The ASPIC/UnbV domain-containing protein poses a problem of mixed chemistry. At this site, aromatic and small nonpolar side chains lie among charged ones, on β-strands and the loops beside them. A binder has to cover the greasy patches while leaving the neighbouring polar groups either a partner or access to water. The structures and binding effects described here are all inferred by computation, and none has been measured.

Target sequence: MRVDGRWDIVQSNGFRVAVNVAQRGDQLDVQASHSGGRVFSLHPTAGVVRGTHLDMTIVWSDGSKGQYTGDLRPNKFALPGFHLAGETRDLNHPTSRATWFSEGRDFQPV

Starting binder sequence: SLSEADQKGLRSIARELSASGDRSALAEVVRLIDRHLSPELARELKREVREFARKAESQNEPVSIAIFLKQLIYEAQ

Modelled complex:
């Protein structure tokens, strides 16, 4: 599965994360920001794609760490294409969890 | 199965919710549903959205009704 490029993560708790993903094979380097760019990723964050599954961790400039796990899913209601959806959690506050879905890019299973 | 008009309506709703920054209040969400969808689908989605809003209010939780509706459109259950 290819996930490289620019797209958005929309979280159930109201956060919107803009990502710019570089992909080499199954390995990901993620640049990201949220809150209008006021919070940004500190280093190229590492992630992995395994088949149609995504797992990445973003280290934020405010000291927090967000883990994002998700899977490729077809759009519902006969809308064309695919999206990513899954769960996110703040590793510094393990009870702080949300769901997420992707916007701004169409994904494909291969 | 959904009609072509309702499929277009759902896409339009999702687009407008995003254009408004996912901060539309319940009344605006209800207006979008009525504007873009057939009466039968509109009734169903308004019921879902109103129940979500009522539950969130009773729990004093800050929630986005817009994000909930987009999740229904993309994920549906």
């Amino acid at each position: 599965m290819r996930v490289d490029g620019r797209w958005d993560i929309v979280q159930s708790n109201g956060f919107r994360v803009a990502v710019n993903v570089a992909q080499r094979g199954d390995q990901l380097d993620v640049q990201a920001s949220h809150s209008g760019g006021r919070v940004f990723s500190l280093h190229p964050t590492a992630g992995v794609v395994r088949g149609t599954h995504l797992d990445m961790t973003i280290v934020w400039s405010d000291g927090s760490k967000g883990q994002y796990t998700g899977d490729l899913r077809p759009n519902k209601f006969a809308l064309p294409g695919f999206h990513l959806a899954g769960e996110t959690r703040d590793l510094n506050h393990p009870t702080s969890r949300a769901t997420w879905f992707s916007e701004g890019r169409d994904f494909q299973p291969v | 199965s959904l009609s072509e008009a309702d499929q277009k309506g759902l896409r339009s709703i999702a687009r407008e919710l995003s254009a408004s920054g996912d901060r539309s209040a319940l009344a605006e969400v209800v207006r979008l549903i009525d504007r873009h969808l057939s009466p039968e689908l509109a009734r169903e989605l308004k019921r879902e959205v109103r129940e979500f809003a009522r539950k969130a209010e009773s729990q004093n939780e800050p929630v986005s009704i817009a994000i909930f509706l987009k999740q229904l459109i993309y994920e549906a259950q």

The binder is a 77-residue helical miniprotein that docks mainly through helix 4. There, Ile67, Lys70, Gln71 and Tyr74 gather around target Phe101. Salt bridges join binder Asp22 to target Arg16, binder Lys70 to target Glu103, and binder Glu75 to target Arg73.

Each trial mutates the working design, meaning the best binder so far, and is judged against it. Residues belong to the binder unless marked as the target's.

## Trial 1: positions 2, 73, 75

The mutations are Leu2Phe, Ile73Tyr and Glu75Asp. Leu2 rests on target Phe77, Ile73 grazes target Lys76, Phe77 and Leu79, and Glu75 lies against target His83 and Ala85 while making its salt bridge.

The variant ranks worse and is dropped. It has no reliable docked structure, so the cause is uncertain, though the shorter aspartate may struggle to reach target Arg73.

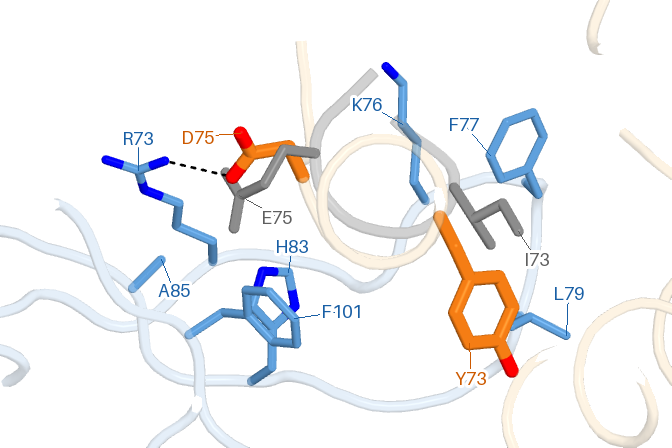
Glu75Asp and Ile73Tyr near target Arg73, Phe77 and His83, with old side chains gray, new ones orange and target residues blue. Here and below, any dashes link polar atoms that lie close in one sampled model; the description keeps to bonds found in a majority of the models.

## Trial 2: positions 2, 67, 73

Leu2Met and Ile73Asp revisit the residues near target Phe77, while Ile67Val trims a side chain touching target Val10, Gly14 and Phe101.

The calculation disfavors the set and cannot place the binder with confidence. Putting a carboxylate where a hydrophobic helix residue sat could be costly, but its effect cannot be separated from the others.

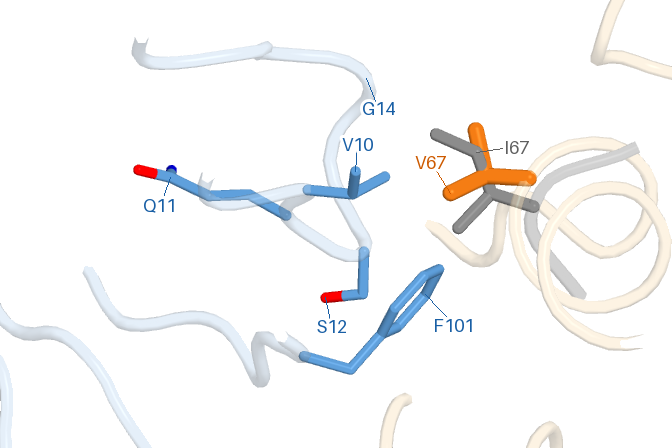
Ile67Val beside target Val10, Gly14 and Phe101.

## Trial 3: positions 70, 74, 76

Lys70Gly, Tyr74Leu and Ala76Ile all fall in helix 4. Lys70 pairs with target Glu103, and Tyr74 covers target His83, Phe101 and Glu103. Ala76 touches target Lys76, whose backbone also hydrogen-bonds to that of binder Tyr74.

Together they are predicted to impair binding. The new contacts are unresolved, but glycine gives up a salt bridge and tends to loosen helices, and leucine offers less flat surface than tyrosine.

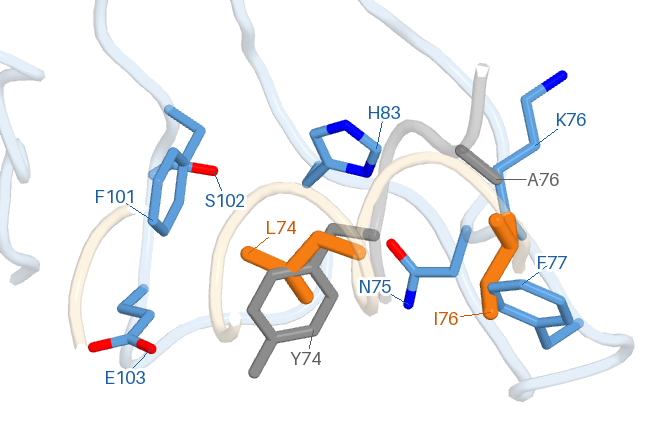
Tyr74Leu and Ala76Ile overlaid on the earlier pose, near target Lys76, His83 and Phe101.

## Trial 4: positions 11, 70, 75

Arg11Gly removes a helix 1 side chain that brushes target Leu79 and Pro80. Lys70Asn and Glu75Tyr replace the partners of target Glu103 and Arg73.

This variant also ranks worse, so the starting sequence remains the working design. Without a dependable pose, lost charge pairing is only a plausible explanation.

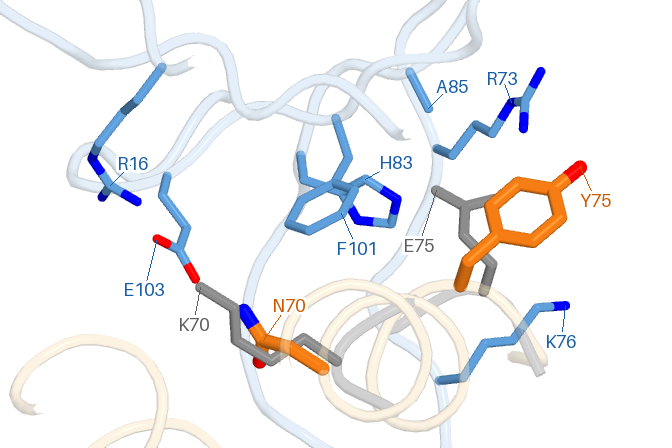
Glu75Tyr and Lys70Asn overlaid on the earlier pose, near target Arg73, Phe101 and Glu103.

## Trial 5: positions 22, 71, 74

Asp22Glu lengthens the loop residue paired with target Arg16. Gln71His and Tyr74Trp alter helix 4, where Gln71 touches target Phe101 and Tyr74 spans target His83, Phe101 and Glu103.

The combination is predicted to improve binding greatly, and all three mutations enter the working design.

Glu22 keeps the salt bridge and now also lies along target Arg16. His71 nestles among target Val10, Gln11, Ser12, Thr99 and Phe101, hydrogen-bonding to both backbone and side chain of that threonine. Trp74 contacts target Lys76, Ala85 and Phe101, with a hydrogen bond to target His83 and a backbone hydrogen bond to target Lys76. Both rings combine a flat face with polar nitrogen, which probably suits this mixed surface, although no single mutation can be credited.

The binder also shifts. Arg11 gains contact with target Phe77, Phe52 with target Asn13, and Val63 with target Gly14. Meanwhile Leu2 and Leu10 leave target Phe77, and Ser18 loses its hydrogen bond to target Glu103.

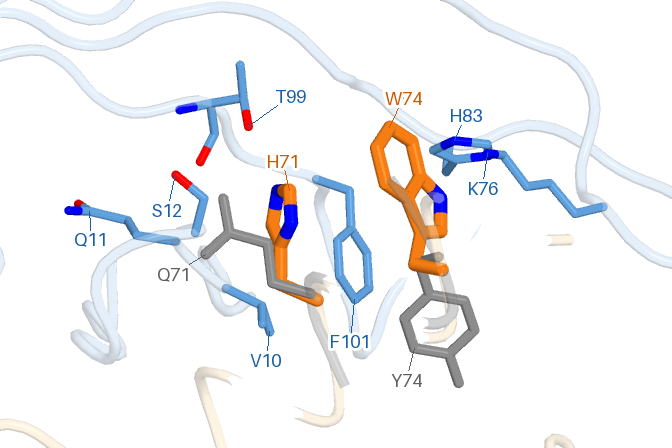
Tyr74Trp and Gln71His near target His83, Thr99 and Phe101, with the old binder overlaid on the new pose.

## Trial 6: positions 25, 63, 67

Ala25Gly changes a loop residue with no lasting target contact. Val63Gln and Ile67Val change residues covering target Gly14 and Phe15, with Ile67 also reaching target Arg16.

The result ranks far worse than the new working design, and its placement is uncertain. A polar, flexible glutamine may cover this strand less well than valine.

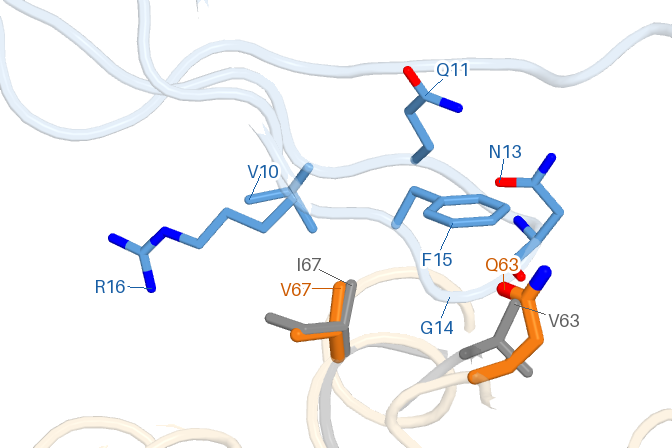
Ile67Val and Val63Gln overlaid on the earlier pose, near target Gly14, Phe15 and Arg16.

## Trial 7: positions 18, 22, 52

Here the mutations are Ser18Lys, Glu22Gln and Phe52Glu. Ser18 only skims target Glu103, Glu22 pairs with target Arg16, and Phe52 in helix 3 leans on target Asn13.

They are strongly disfavored by the calculation. No trustworthy complex emerges, but neutralizing the acid and exchanging an aromatic ring for a charge could each contribute.

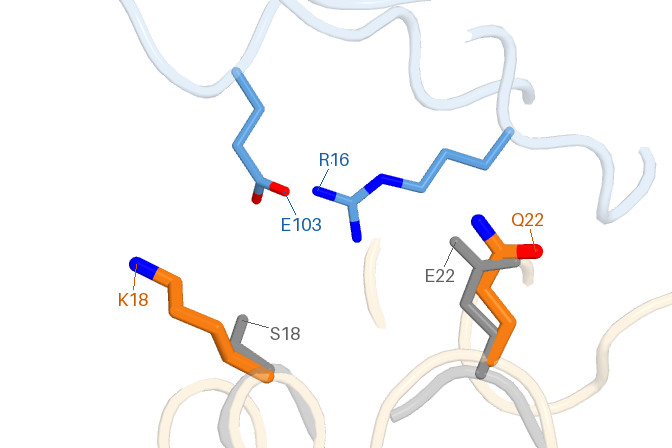
Glu22Gln and Ser18Lys overlaid on the earlier pose, near target Arg16 and Glu103.

## Trial 8: positions 74, 75, 77

Trp74Tyr restores the original ring near target His83 and Phe101. Glu75Asp shortens a residue now only glancing off target Lys76 and Thr99, and Gln77His changes the terminal residue, which rests on target Lys76.

Predicted binding is greatly impaired, with no settled pose. Tyrosine may be unable to reproduce the indole's packing and hydrogen-bond geometry.

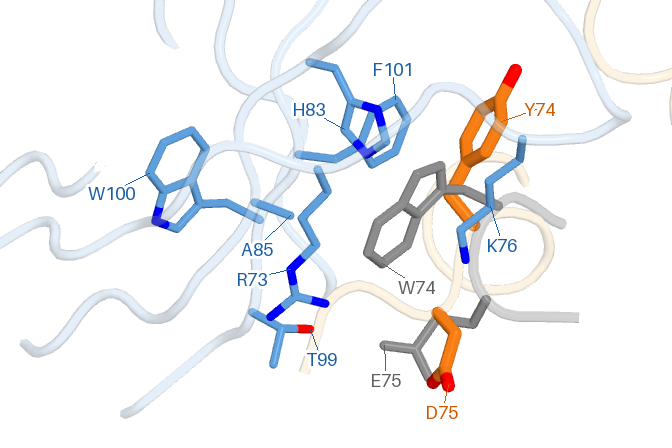
Trp74Tyr and Glu75Asp overlaid on the earlier pose, near target Lys76, His83 and Phe101.

## Trial 9: positions 11, 52, 75

Arg11Ser shortens the side chain on target Phe77, Phe52Tyr adds a hydroxyl to the ring on target Asn13, and Glu75Ser removes an acid lightly touching target Lys76 and Thr99.

The variant ranks far worse and cannot be docked reliably. One possibility is that serine leaves target Phe77 uncovered, since it lacks arginine's reach.

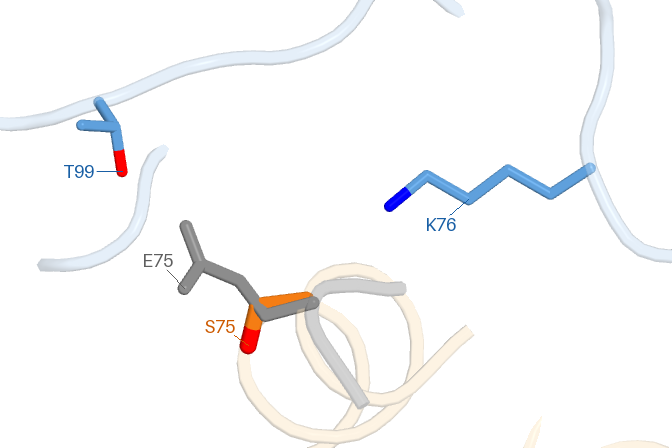
Glu75Ser overlaid on the earlier pose, near target Lys76 and Thr99.

## Trial 10: positions 18, 22, 63

Ser18His enlarges a residue at the fringe of target Glu103. Glu22Gln and Val63Thr keep roughly the same shapes but change the chemistry facing target Arg16 and target Gly14 and Phe15, respectively.

The calculation strongly disfavors this set. Its contacts are unknown, but the result hints that charge at 22 or nonpolar character at 63 matters beyond shape.

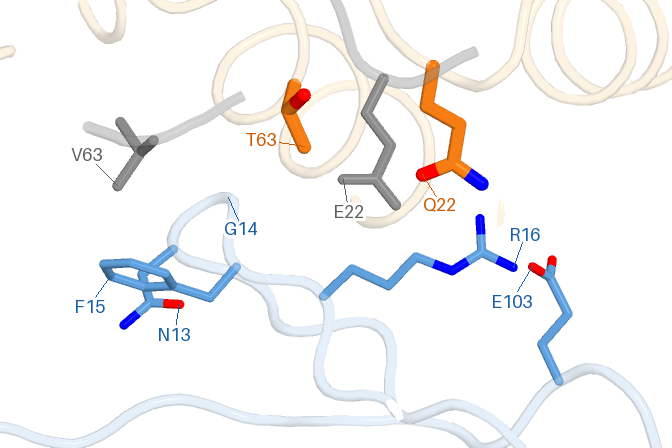
Val63Thr and Glu22Gln overlaid on the earlier pose, near target Gly14, Phe15 and Arg16.

## Trial 11: positions 11, 68, 70

This trial combines Arg11Tyr, Phe68Tyr and Lys70Gly. Arg11 lies on target Phe77, Phe68 grazes target Ser12 and Gly14, and Lys70 bridges to target Glu103 while sitting near the like-charged target Arg16.

It ranks far worse, without a convincing pose. Any relief of repulsion may be outweighed by the missing salt bridge and a more flexible helix 4.

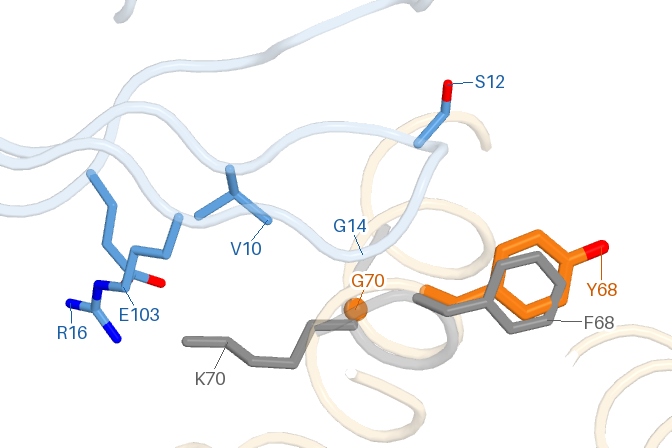
Lys70Gly and Phe68Tyr overlaid on the earlier pose, near target Ser12, Arg16 and Glu103.

## Trial 12: positions 29, 44, 67

Val29Thr in helix 2 and Glu44Phe in helix 3 change residues with no persistent target contact. Ile67Val removes a methyl group from the side chain over target Gly14, Phe15 and Arg16.

The set is favored by the calculation, and all three mutations are carried forward.

Val67 keeps the same partners, while Thr29 and Phe44 still make no steady contact. Glu22 comes near the like-charged target Glu103, hardly an obvious benefit, so the contacts do not explain the gain. Ile67Val also appeared in two disfavored sets, which shows how little a group's outcome says about any one member.

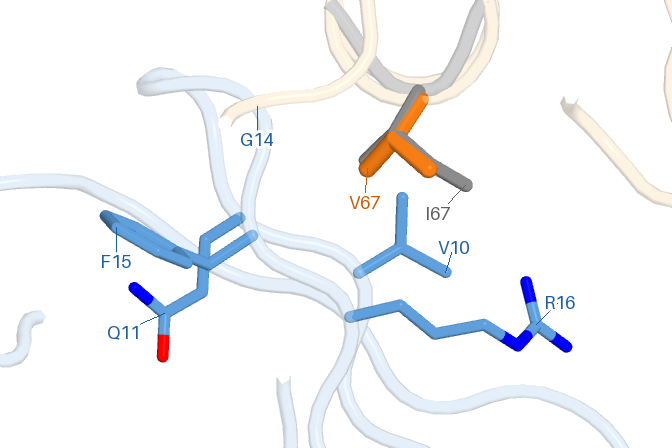
Ile67Val beside target Gly14, Phe15 and Arg16.

## Trial 13: positions 7, 71, 74

Gln7Arg changes a helix 1 residue on target Phe77. His71Gln and Trp74Tyr revert the residues hydrogen-bonded to target Thr99 and His83.

Against the updated working design, this is predicted to impair binding severely. No firm pose results, but the outcome fits the idea that one or both rings contributed to the gain in trial 5.

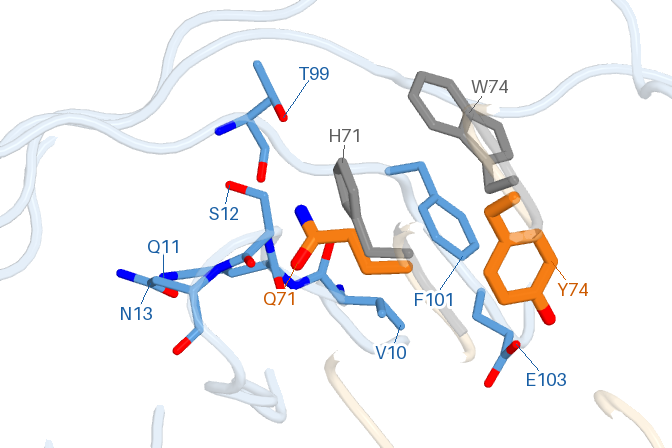
Trp74Tyr and His71Gln overlaid on the earlier pose, near target Val10, Thr99 and Phe101.

## Trial 14: positions 7, 10, 77

Gln7Met, Leu10Ile and Gln77Arg all alter residues touching target Phe77 in the current working design. Gln77 also meets target Lys76.

The variant ranks far worse, and its geometry is unresolved. Arginine might be repelled by target Lys76, and β-branched isoleucine might fit helix 1 less well.

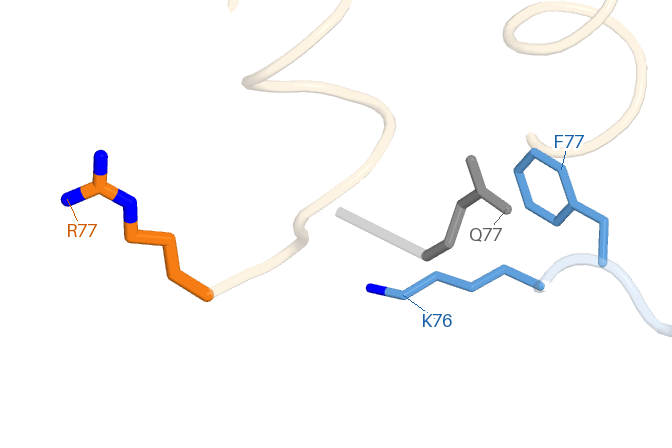
Gln77Arg overlaid on the earlier pose, near target Lys76 and Phe77.

## Trial 15: positions 10, 64, 71

The mutations are Leu10Met, Ser64Arg and His71Trp. Leu10 touches target Phe77, loop residue Ser64 shares a backbone hydrogen bond with target Gly14, and His71 sits between target residues 10–12 and 99–101.

The calculation heavily disfavors them and gives no dependable complex. Tryptophan may simply be too large for the histidine's niche.

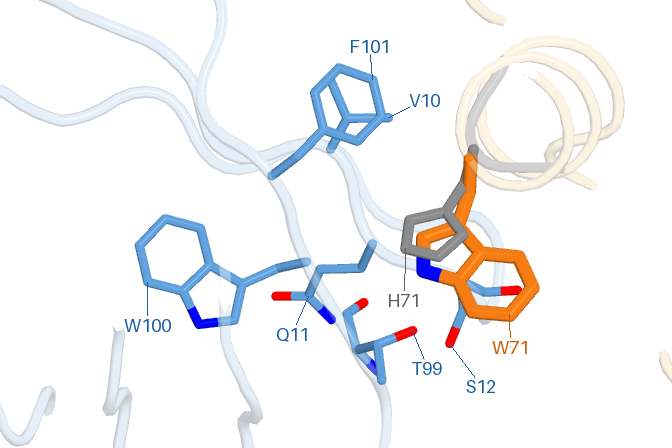
His71Trp overlaid on the earlier pose, near target Val10, Ser12, Thr99 and Phe101.

## Trial 16: positions 10, 11, 63

Leu10Lys and Arg11Ile swap the order of nonpolar and basic side chains against target Phe77. Val63Tyr enlarges the residue over target Gly14 and Phe15.

This ranks far worse, with no clear docking. A target glycine lets the binder approach closely, so tyrosine could crowd it, though the helix 1 mutations may matter as much.

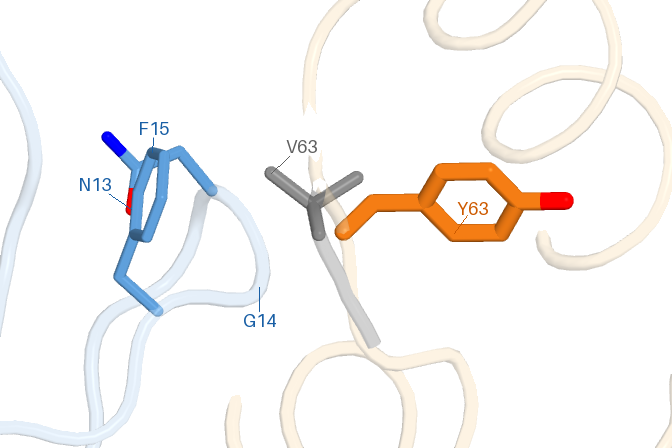
Val63Tyr overlaid on the earlier pose, near target Asn13, Gly14 and Phe15.

## Trial 17: positions 52, 64, 75

Phe52Asn replaces the ring on target Asn13, Ser64Thr branches the residue bonded to target Gly14, and Glu75Leu replaces the acid skirting target Lys76 and Thr99.

The set is predicted to impair binding greatly. Lost packing at 52 is a candidate cause, but there is no reliable structure to check.

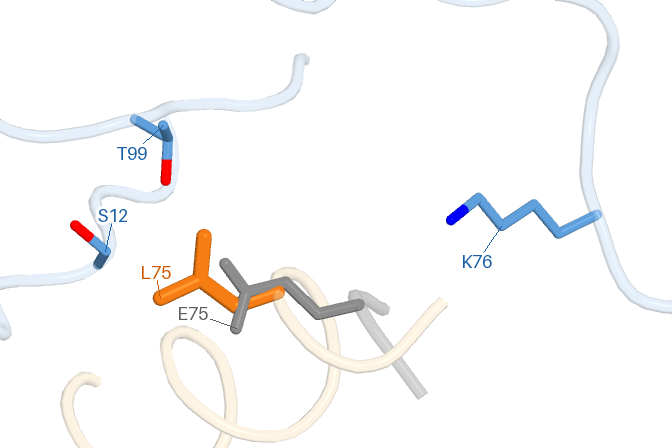
Glu75Leu overlaid on the earlier pose, near target Ser12, Lys76 and Thr99.

## Trial 18: positions 7, 71, 77

Gln7Arg and Gln77Asn change neighbours of target Phe77, and His71Lys replaces the ring hydrogen-bonded to target Thr99.

The variant is strongly disfavored by the calculation, which leaves its position uncertain. Lysine probably cannot mimic the imidazole's flat shape and directed hydrogen bonds, and its charge would be costly to bury.

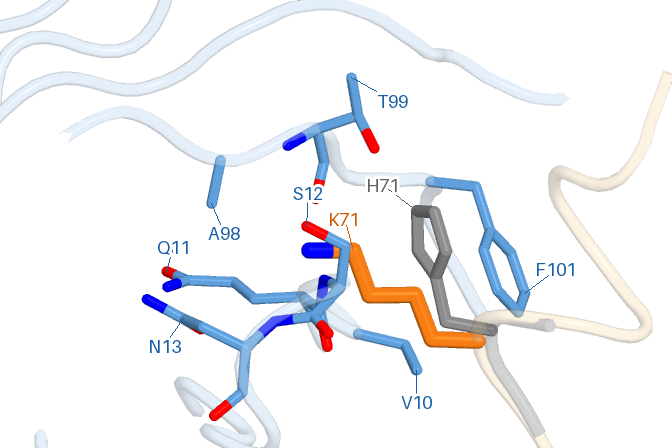
His71Lys overlaid on the earlier pose, near target Val10, Thr99 and Phe101.

## Trial 19: positions 10, 22, 64

Leu10Phe enlarges a residue on target Phe77, Glu22Ile replaces the partner of target Arg16, and Ser64Asp puts an acid at the backbone link to target Gly14.

The variant ranks far worse and is set aside.

Here the contacts can be read. Phe10 still meets target Phe77, now joined by binder Leu2, and Asp64 keeps the backbone hydrogen bond. Ile22, however, makes no lasting target contact. The lost salt bridge is the likeliest cause, although the other mutations may carry costs too.

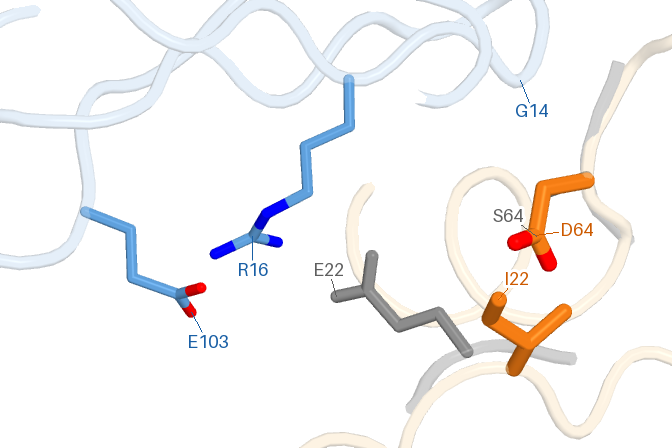
Glu22Ile and Ser64Asp with target Gly14, Arg16 and Glu103.

## What this target wants

The best design is the one from trial 12, carrying Asp22Glu, Val29Thr, Glu44Phe, Ile67Val, Gln71His and Tyr74Trp. It ranks far better than the start, and its interface is predicted with confidence.

Final binder sequence: SLSEADQKGLRSIARELSASGERSALAETVRLIDRHLSPELARFLKREVREFARKAESQNEPVSIAVFLKHLIWEAQ

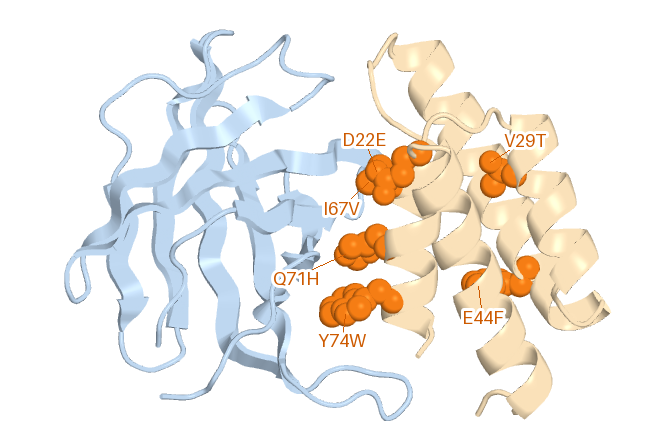
The whole final complex, with the target pale blue, the binder pale orange and side chains that differ from the start as orange spheres.

The predictions favor an interface centred on helix 4, with rings that both pack and hydrogen-bond: histidine at 71 against target Thr99, and tryptophan at 74 against target His83, each also touching target Phe101. They favor compact nonpolar residues at 63 and 67 over target Gly14 and Phe15, beside the backbone hydrogen bond from Ser64.

Around this centre, the favored design has glutamate at 22 for target Arg16, lysine at 70 for target Glu103, and phenylalanine at 52 against target Asn13. Gln7, Leu10, Arg11 and Gln77 surround target Phe77.

The predictions argue against removing the charge at 22 or 70, replacing the rings at 71 or 74, and making 63 polar or bulky. Because mutations always came in groups, these preferences are inferences, best supported where modelled contacts and repeated outcomes agree.